Substitutions in a minibinder against a GST C-terminal domain-containing protein

The target was a GST C-terminal domain-containing protein from Brassicaceae.

Target sequence: MQWFPALRAAAITKSEDAKAKGMEEVEEGLLRLEEAFVALSKGKPFFGGEDIGLMDICFGSFLVLLKAREKLKGEKLLDESKTPSLCKWADEYLSDDTVKNVVPNVDKIAEFIGELEVKGQS

Starting binder sequence: SSEEEEEEIIEIVKKKLKKMFKKFEKLAKKVIKKSGKKGNRKAELKEYKEVAIEFALDFFLVLVLN

In silico complex, binder last:
């Protein structure tokens, strides 16, 4: 299953138009995830309700990559004006004690991405 | 060629994602076990792997290549 087909195509073609469409696809996906979270959480902190469930773990791995991109590019992808509930969820998820022991450091992920960019240029 | 360089980067990213998802898989197993439904454990873990890995792979490739 491909979640972001235009985004994957943009990564391959390096076209500015394709990159813009890919980023629009990310924004649309985050808006739909916001709607799903509100519906599934029913006012609780997590997709799983009071406690972290499987959907939280699934989207939590994505959250680390998204946060790394934000740090690396200086972008705001989780935007409180557009996805306020996801922003709250991200804070609750990343501060959970069980999650802290598993989630890789965002700085380390951003460093890894930066190393790949240098390698791809040489 | 640039196609060969892109494939090399993709393989490096896949390796990193597989290592990262092994850590998340351990957490997913704990969450599934806490739910208490033995009959659903394999199906839930499979669903997690299919959704999480494919979702993160597509997004992570963009982070590297954009």
């Amino acid at each position: 299953m491909q979640w972001f087909p235009a985004l994957r195509a943009a990564a391959i073609t390096k076209s500015e138009d394709a990159k813009a469409k890919g980023m629009e696809e990310v924004e649309e996906g985050l808006l739909r995830l916001e709607e799903a979270f509100v519906a599934l959480s029913k006012g609780k902190p997590f997709f799983g309700g009071e406690d972290i469930g499987l959907m939280d773990i699934c989207f939590g791995s994505f959250l680390v990559l998204l946060k790394a991109r934000e740090k690396l590019k200086g972008e705001k992808l989780l935007d409180e004006s557009k996805t306020p509930s996801l922003c709250k969820w991200a804070d609750e998820y990343l501060s959970d004690d069980t999650v802290k022991n598993v989630v890789p450091n965002v700085d380390k992920i951003a460093e890894f991405i930066g190393e790949l960019e240098v390698k791809g240029q040489s | 060629s640039s196609e060969e360089e892109e494939e090399e980067i993709i393989e490096i990213v896949k390796k990193k994602l597989k290592k990262m998802f092994k850590k998340f898989e351990k957490l997913a197993k704990k969450v599934i076990k806490k739910s208490g439904k033995k009959g659903n454990r394999k199906a839930e873990l499979k669903e997690y792997k299919e959704v999480a890995i494919e979702f993160a792979l597509d997004f992570f490739l963009v982070l590297v290549l954009n």

All structures described here, and all gains, losses and neutral effects, were computed rather than measured.

Candidate 1. The binder was changed from F to Q at position 24 and A to F at position 28, in helix 1, and from Y to L at position 48, in helix 2. In a word, the predicted effect was neutral. Neither this candidate nor the starting design could be placed reliably on the target, so no contacts could be compared. The starting design remained the parent, the best design so far.

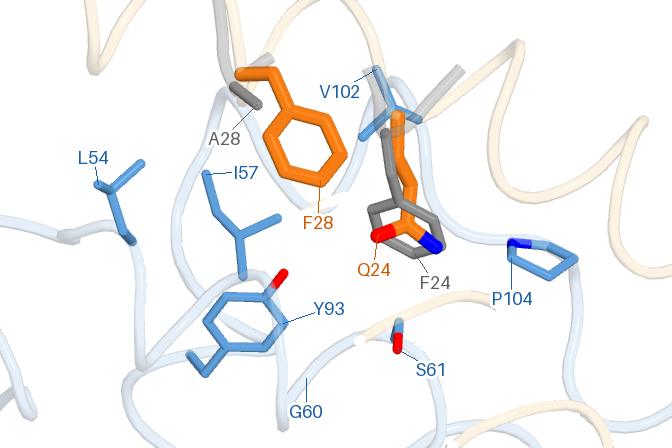
F to Q at position 24 and A to F at position 28 near target I57, S61 and V102, with old side chains gray, new ones orange and target residues blue. Throughout, dashed lines are the polar contacts of just the one model drawn; a bond that most other predictions lack is treated as absent in the text.

Candidate 2. The predicted consequence of K to S at position 34, in helix 1, was unchanged binding. Removing this long, positively charged side chain left the binder's placement uncertain, and the substitution was not kept.

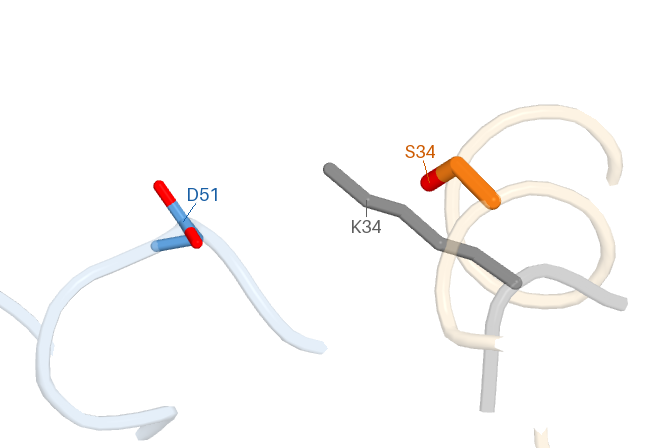
K to S at position 34, with target D51.

Candidate 3. V to F at position 51 and A to T at position 52, compared with the parent, were predicted to enhance affinity. The binder now had a credible position on the target. In helix 2, its F51 lay against target C58 and F62, while its T52 only grazed target C58, S61 and F62. An aromatic ring plausibly suited this nonpolar patch, although the two substitutions were never separated. Both were carried forward.

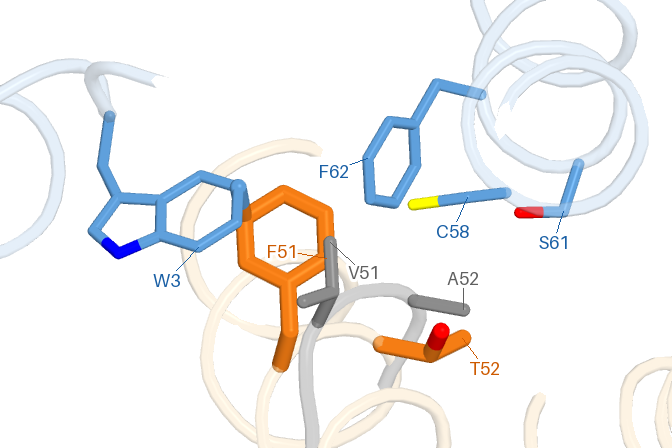
V to F at position 51 and A to T at position 52, with target W3, C58, S61 and F62.

Candidate 4. Upon substitution of S to I at position 2, L to I at position 27 and F to I at position 55, the complex was predicted to form less readily. Position 2 made no lasting contact in either form, and binder I27 kept the leucine's partners, target I57 and V102. In helix 2, binder I55 retained target F4 and F62 and added W3, but binder L61 lost target A11. A branched side chain may have fitted among these aromatics less well than a flat ring, though the contacts did not establish this. The parent was retained.

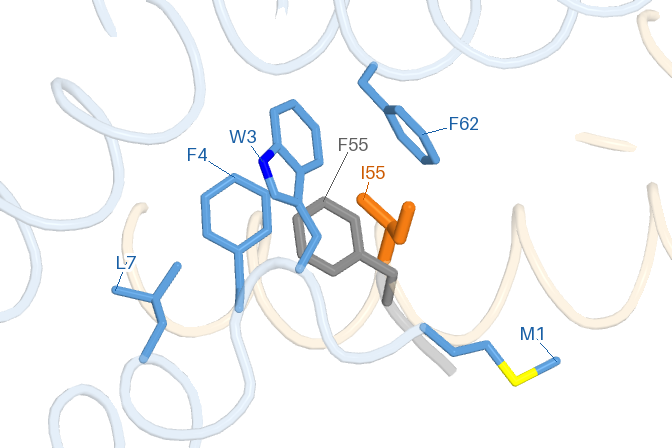
F to I at position 55, with target W3, F4, L7 and F62.

Candidate 5. With V to F at position 64, near the end of helix 2, predicted engagement with the target intensified. The valine had touched target I113 and L116, whereas the phenylalanine kept I113 and reached L65, A68, R69 and L72. Binder V62 and L63 also gained target G22 and M23, respectively, although binder F55 lost target F4 and binder F60 lost target L65. The larger ring appeared to bridge target helices that valine could not span, and this candidate became the parent.

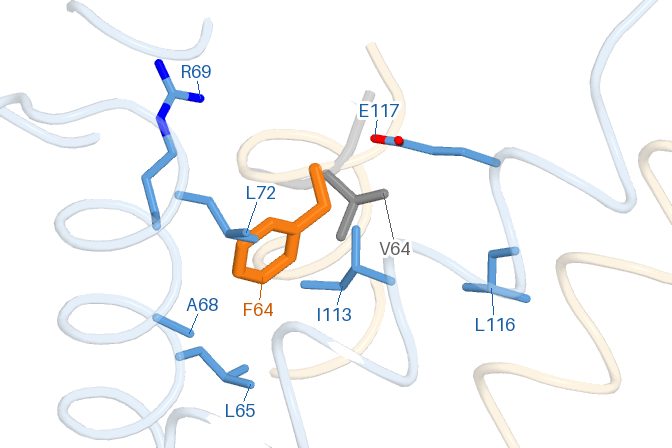
V to F at position 64, with target L65, A68, R69, L72 and I113.

Candidate 6. When the binder underwent F to L at position 64, its complex was expected to form less readily. Leucine kept target R69 and I113 but gave up L65, A68 and L72, while binder F55 regained target F4. Since valine had also fared worse here, the site seemed to favor the size and flat face of the ring over hydrophobicity alone. Binder F64 was kept.

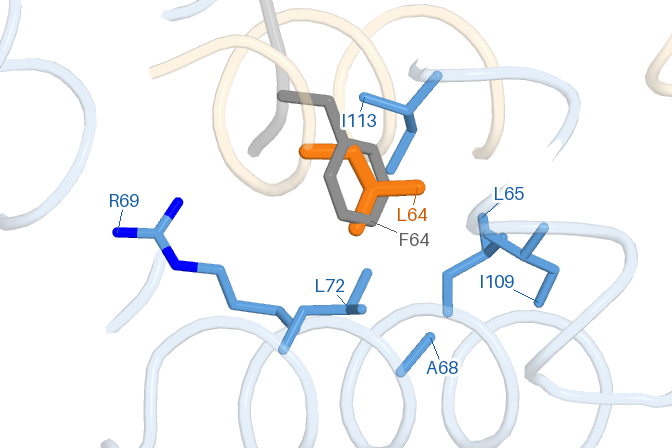
F to L at position 64, with target L65, A68, R69, L72 and I113.

Candidate 7. K to E at position 16 and E to K at position 47 were, in a word, neutral for predicted binding. In helix 1, binder E16 rested on target F112 as the lysine had, suggesting that the contact relied on the side chain's carbon stem more than its charge. Position 47, in helix 2, had no persistent partner before or after. Binder F55 picked up target F4, but the parent was not replaced.

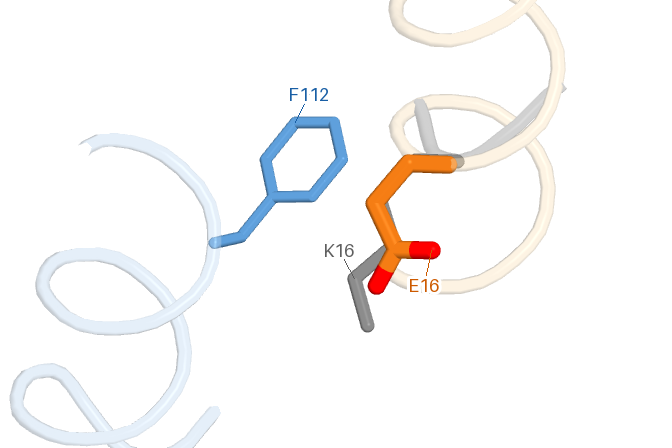
K to E at position 16, with target F112.

Candidate 8. The computed consequence of Y to F at position 48 and L to F at position 61, both in helix 2, was weakened binding. Binder F48 preserved the tyrosine's contacts with target L54, I57 and C58. Binder F61, however, lost the leucine's contact with target A11, and binder A28 lost target I57. Either substitution could have contributed, and neither was kept.

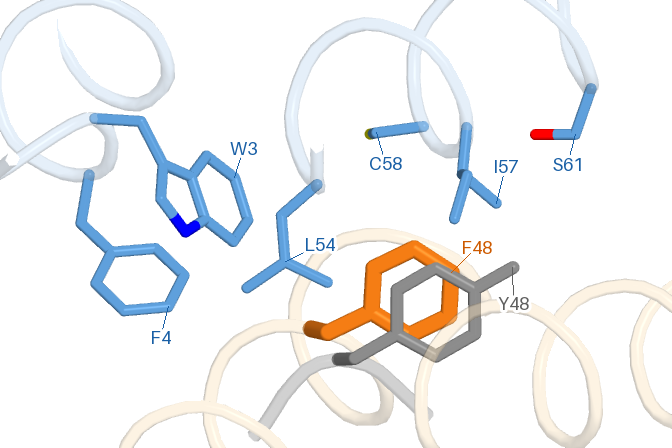
Y to F at position 48, with target L54, I57 and C58.

Candidate 9. F to S at position 21 and F to I at positions 60 and 64, compared with the parent, were predicted to reduce affinity greatly. The binder could no longer be positioned with confidence. In the parent, its F21 had touched target S61, its F60 had covered target F112, I113 and L116, and its F64 had occupied the site around target L65 and L72. Removing these rings together probably stripped away too much nonpolar surface, though their individual shares were unknown. The parent stood.

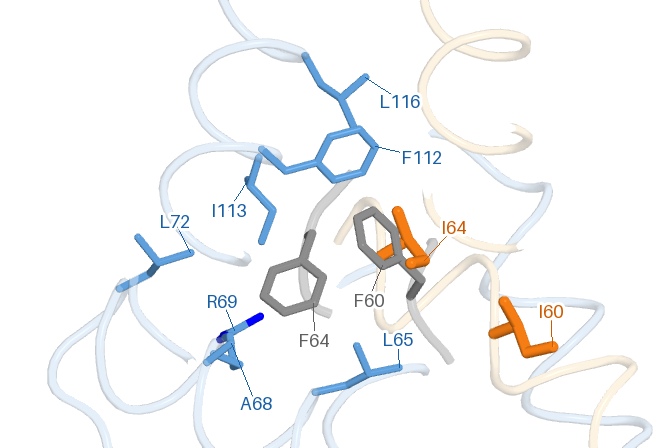
F to I at positions 60 and 64, laid onto the parent's pose, with target L65, L72, F112, I113 and L116.

Candidate 10. Upon substitution of F to E at position 24, G to D at position 39 and F to M at position 59, the modelled complex formed about as readily. Binder F24 had contacted target I57, S61 and V102 to P104; the glutamate kept V102 and hydrogen-bonded to S61. Binder M59 retained target L65, exchanging L7, V26 and F62 for W3. Position 39, in the loop, stayed clear of the target. The hydrogen bond may have offset lost packing, and neither ring appeared indispensable. Nothing was carried forward.

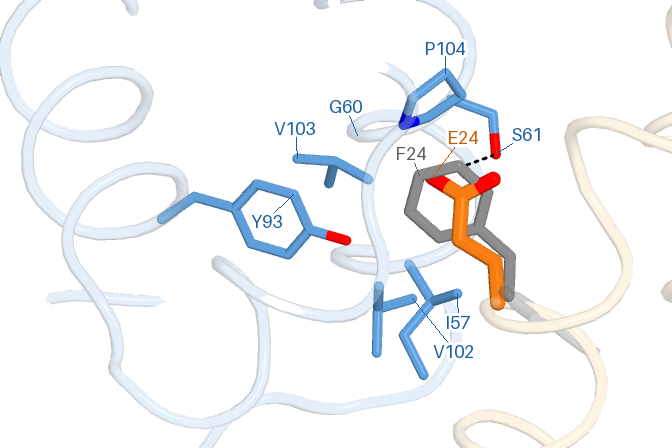
F to E at position 24, with target I57, S61, V102 and P104.

Candidate 11. With K to W at position 23, F to M at position 24 and F to I at position 55, predicted engagement faded sharply. Binder W23 touched target P104 in place of V102, and binder M24 retained only target I57. Binder I55 traded target L7 and F62 for W3 and F4. New contacts of binder L27 with target T98 and binder F51 with target M1 evidently did not compensate. Isoleucine at position 55 had again accompanied a decline, but was never tested alone. The parent was retained.

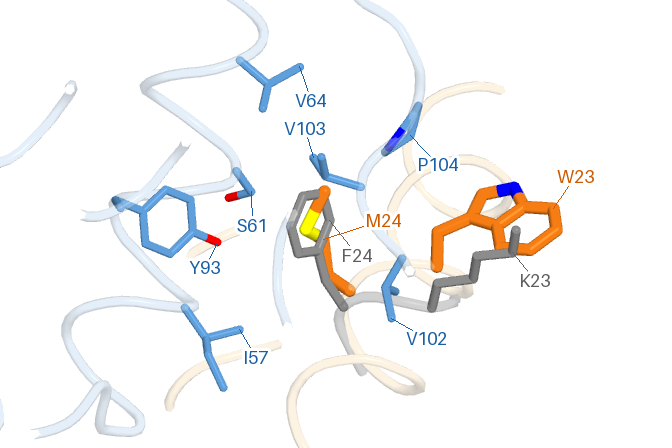
K to W at position 23 and F to M at position 24, with target I57, S61, V102 and P104.

Candidate 12. When the binder underwent I to M at position 12, K to E at position 16 and A to L at position 56, its complex was predicted to form more readily. Position 12, in helix 1, moved from target F112 to L116 and K119, while binder E16 stayed on target F112. In helix 2, alanine had reached only target F62, whereas leucine also met S61 and L65. Binder M20 gained target F112 and binder F21 gained target V64 and L65, though binder F24 lost target P104. The longer nonpolar side chains plausibly filled unused space, but no substitution was isolated. All three passed into the new parent.

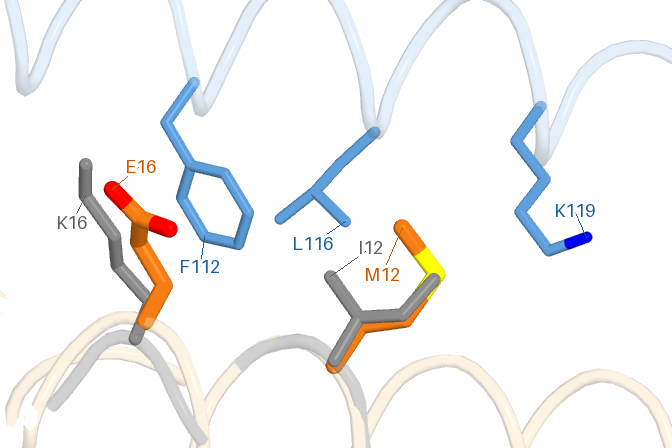
I to M at position 12 and K to E at position 16, with target F112, L116 and K119.

Candidate 13. E to K at position 47, now alone, was predicted to be, in a word, worse. Neither side chain had a stable target partner, and the only change noted was a new contact between binder F51 and target W3. The contacts did not explain the decline, and the glutamate was kept.

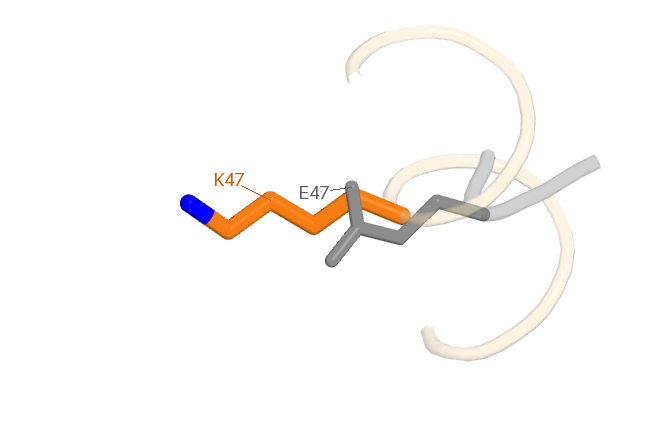
E to K at position 47, with no target residue close enough to be drawn.

Candidate 14. The predicted consequence of E to K at position 6, F to W at position 21 and L to F at position 27, all in helix 1, was greatly weakened binding. Binder K6 hydrogen-bonded to the backbone of target I12, where the glutamate had only brushed K14. Binder F27 extended beyond target I57 to I52, T98, V99 and V102. However, binder W21 lost the phenylalanine's contacts with target S61, V64, L65 and P104, and binder M20 lost target I109 and F112. The bulkier rings may have displaced the helix, outweighing the new contacts. The parent was unchanged.

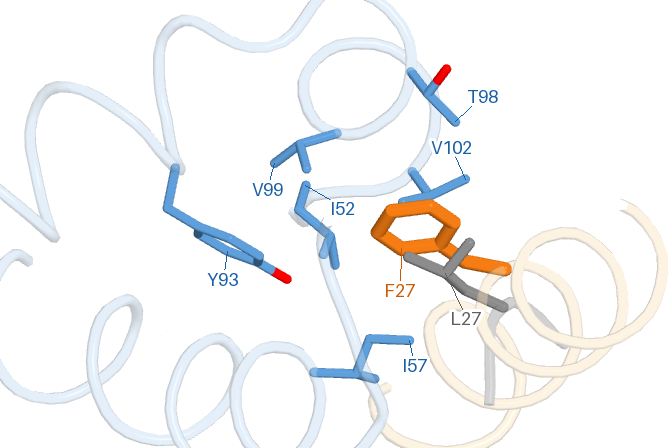
L to F at position 27, with target I52, I57, T98, V99 and V102.

Candidate 15. L to F at position 61 alone, compared with the parent, was predicted to reduce affinity markedly. The leucine had sat against target A11, which the ring scarcely reached. Binder F59 switched from target F4 to W3, and binder F51 gained target F4. Together with candidate 8, this suggested that a rigid ring fitted poorly here and disturbed the seating of helix 2. The leucine was retained.

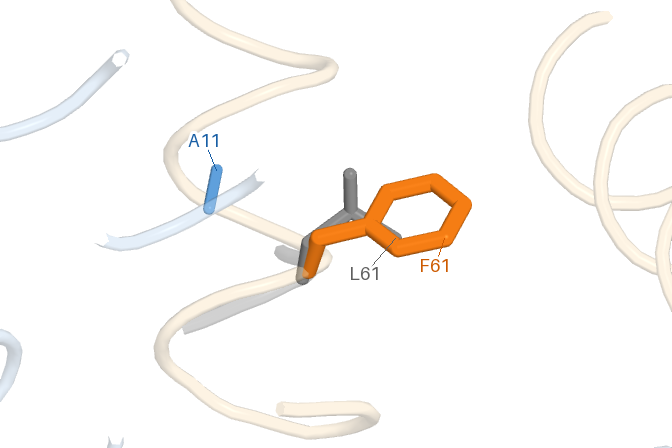
L to F at position 61, with target A11.

Candidate 16. Upon substitution of E to L at position 5 and F to M at position 59, the complex was expected to form about as readily. Binder L5, in helix 1, reached target K119, where the glutamate had lacked a partner. Binder M59 kept target F4 and F62 and gained V26, but lost L7, L65 and L66. Other contacts were gained and lost along both helices. As in candidate 10, a flexible nonpolar side chain seemed adequate at position 59, but the parent remained.

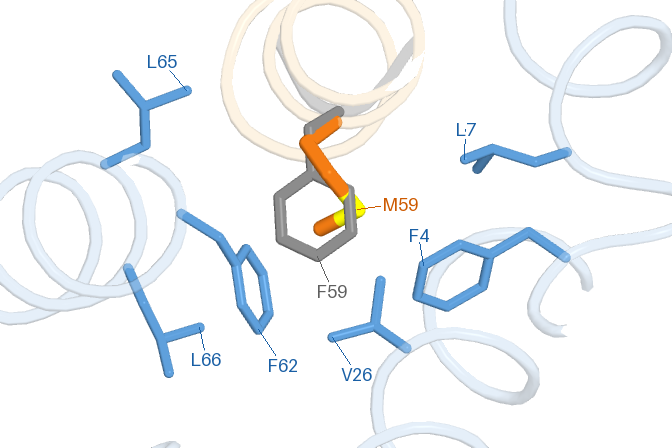
F to M at position 59, with target F4, L7, V26, F62, L65 and L66.

Candidate 17. With E to M at position 44 and Y to F at position 48, both in helix 2, predicted engagement faded. Position 44 had no lasting contact in either form, and binder F48 again kept target L54, I57 and C58. Binder F64 gained target L72, but the salt bridge from binder E8 to target K119 disappeared, as did the contacts of binder A28 with target I57 and binder F59 with target F4. These indirect losses may have explained the decline. Neither substitution was kept.

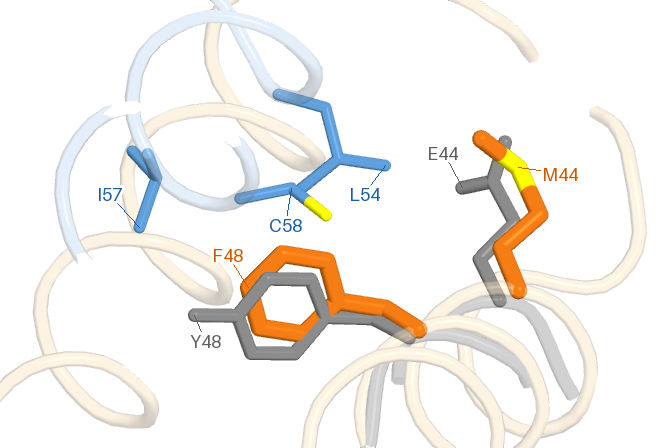
E to M at position 44 and Y to F at position 48, with target L54, I57 and C58.

Candidate 18. When the binder underwent F to P at position 24 and Y to F at position 48, its complex was predicted to form more readily. The binder shifted on the target. Its P24 touched only target P104, replacing the ring's contacts with I57, G60, S61, V102 and V103, while its F48 added target W3 to L54, I57 and C58. Binder M20 exchanged target F112 for L65, binder F21 exchanged target V64 and L65 for I57, and binder L27 gained target V102. Proline, being compact and apt to bend a helix, may have allowed helix 1 to settle differently. Because binder F48 had previously appeared in poorer candidates and proline was not tested alone, the gain could be assigned only to the pair. Both were kept.

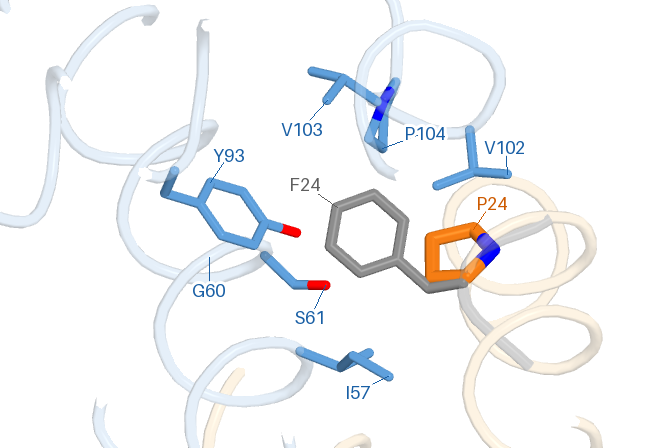
F to P at position 24, with target I57, S61, V102 and P104.

Candidate 18 was the best design overall, with a confidently modelled interface and predicted binding far better than that of the starting design. It combined the substitutions of candidates 3, 5, 12 and 18.

Final binder sequence: SSEEEEEEIIEMVKKELKKMFKKPEKLAKKVIKKSGKKGNRKAELKEFKEFTIEFLLDFFLVLFLN

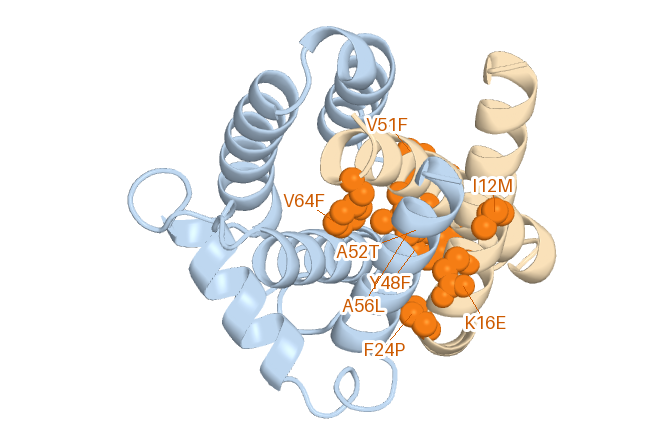
The final complex, with the target pale blue, the binder pale orange and side chains that differ from the start as orange spheres.

Taken together, the predictions favored a largely nonpolar interface carried by helix 2. Binder F48, F51 and F55 covered the target surface around W3, C58 and F62, and binder L56 met target S61, F62 and L65. Binder F60, L63 and F64 engaged the region around target L65, R69 and I113. The clearest preference was for phenylalanine over valine or leucine at position 64, whereas position 59 appeared to accept methionine as well as phenylalanine.

On helix 1, the favored design placed methionines at positions 12 and 20, beside target L116 and I109 respectively, and F21 and L27 against target I57. Position 24 did not require a ring, and proline was favored there in combination with binder F48. Polar contacts supplemented this packing: binder E8 formed a salt bridge with target K119, binder D58 hydrogen-bonded to target S15, and binder E44 to the backbone of target M1.

The predictions argued against phenylalanine at position 61 and, less strongly, lysine at position 47, both tested alone. On the weaker evidence of combined substitutions, they also disfavored isoleucine at positions 55 and 60, and serine or tryptophan at position 21. Added bulk was favored where it appeared to fill open nonpolar surface without unseating the neighboring contacts.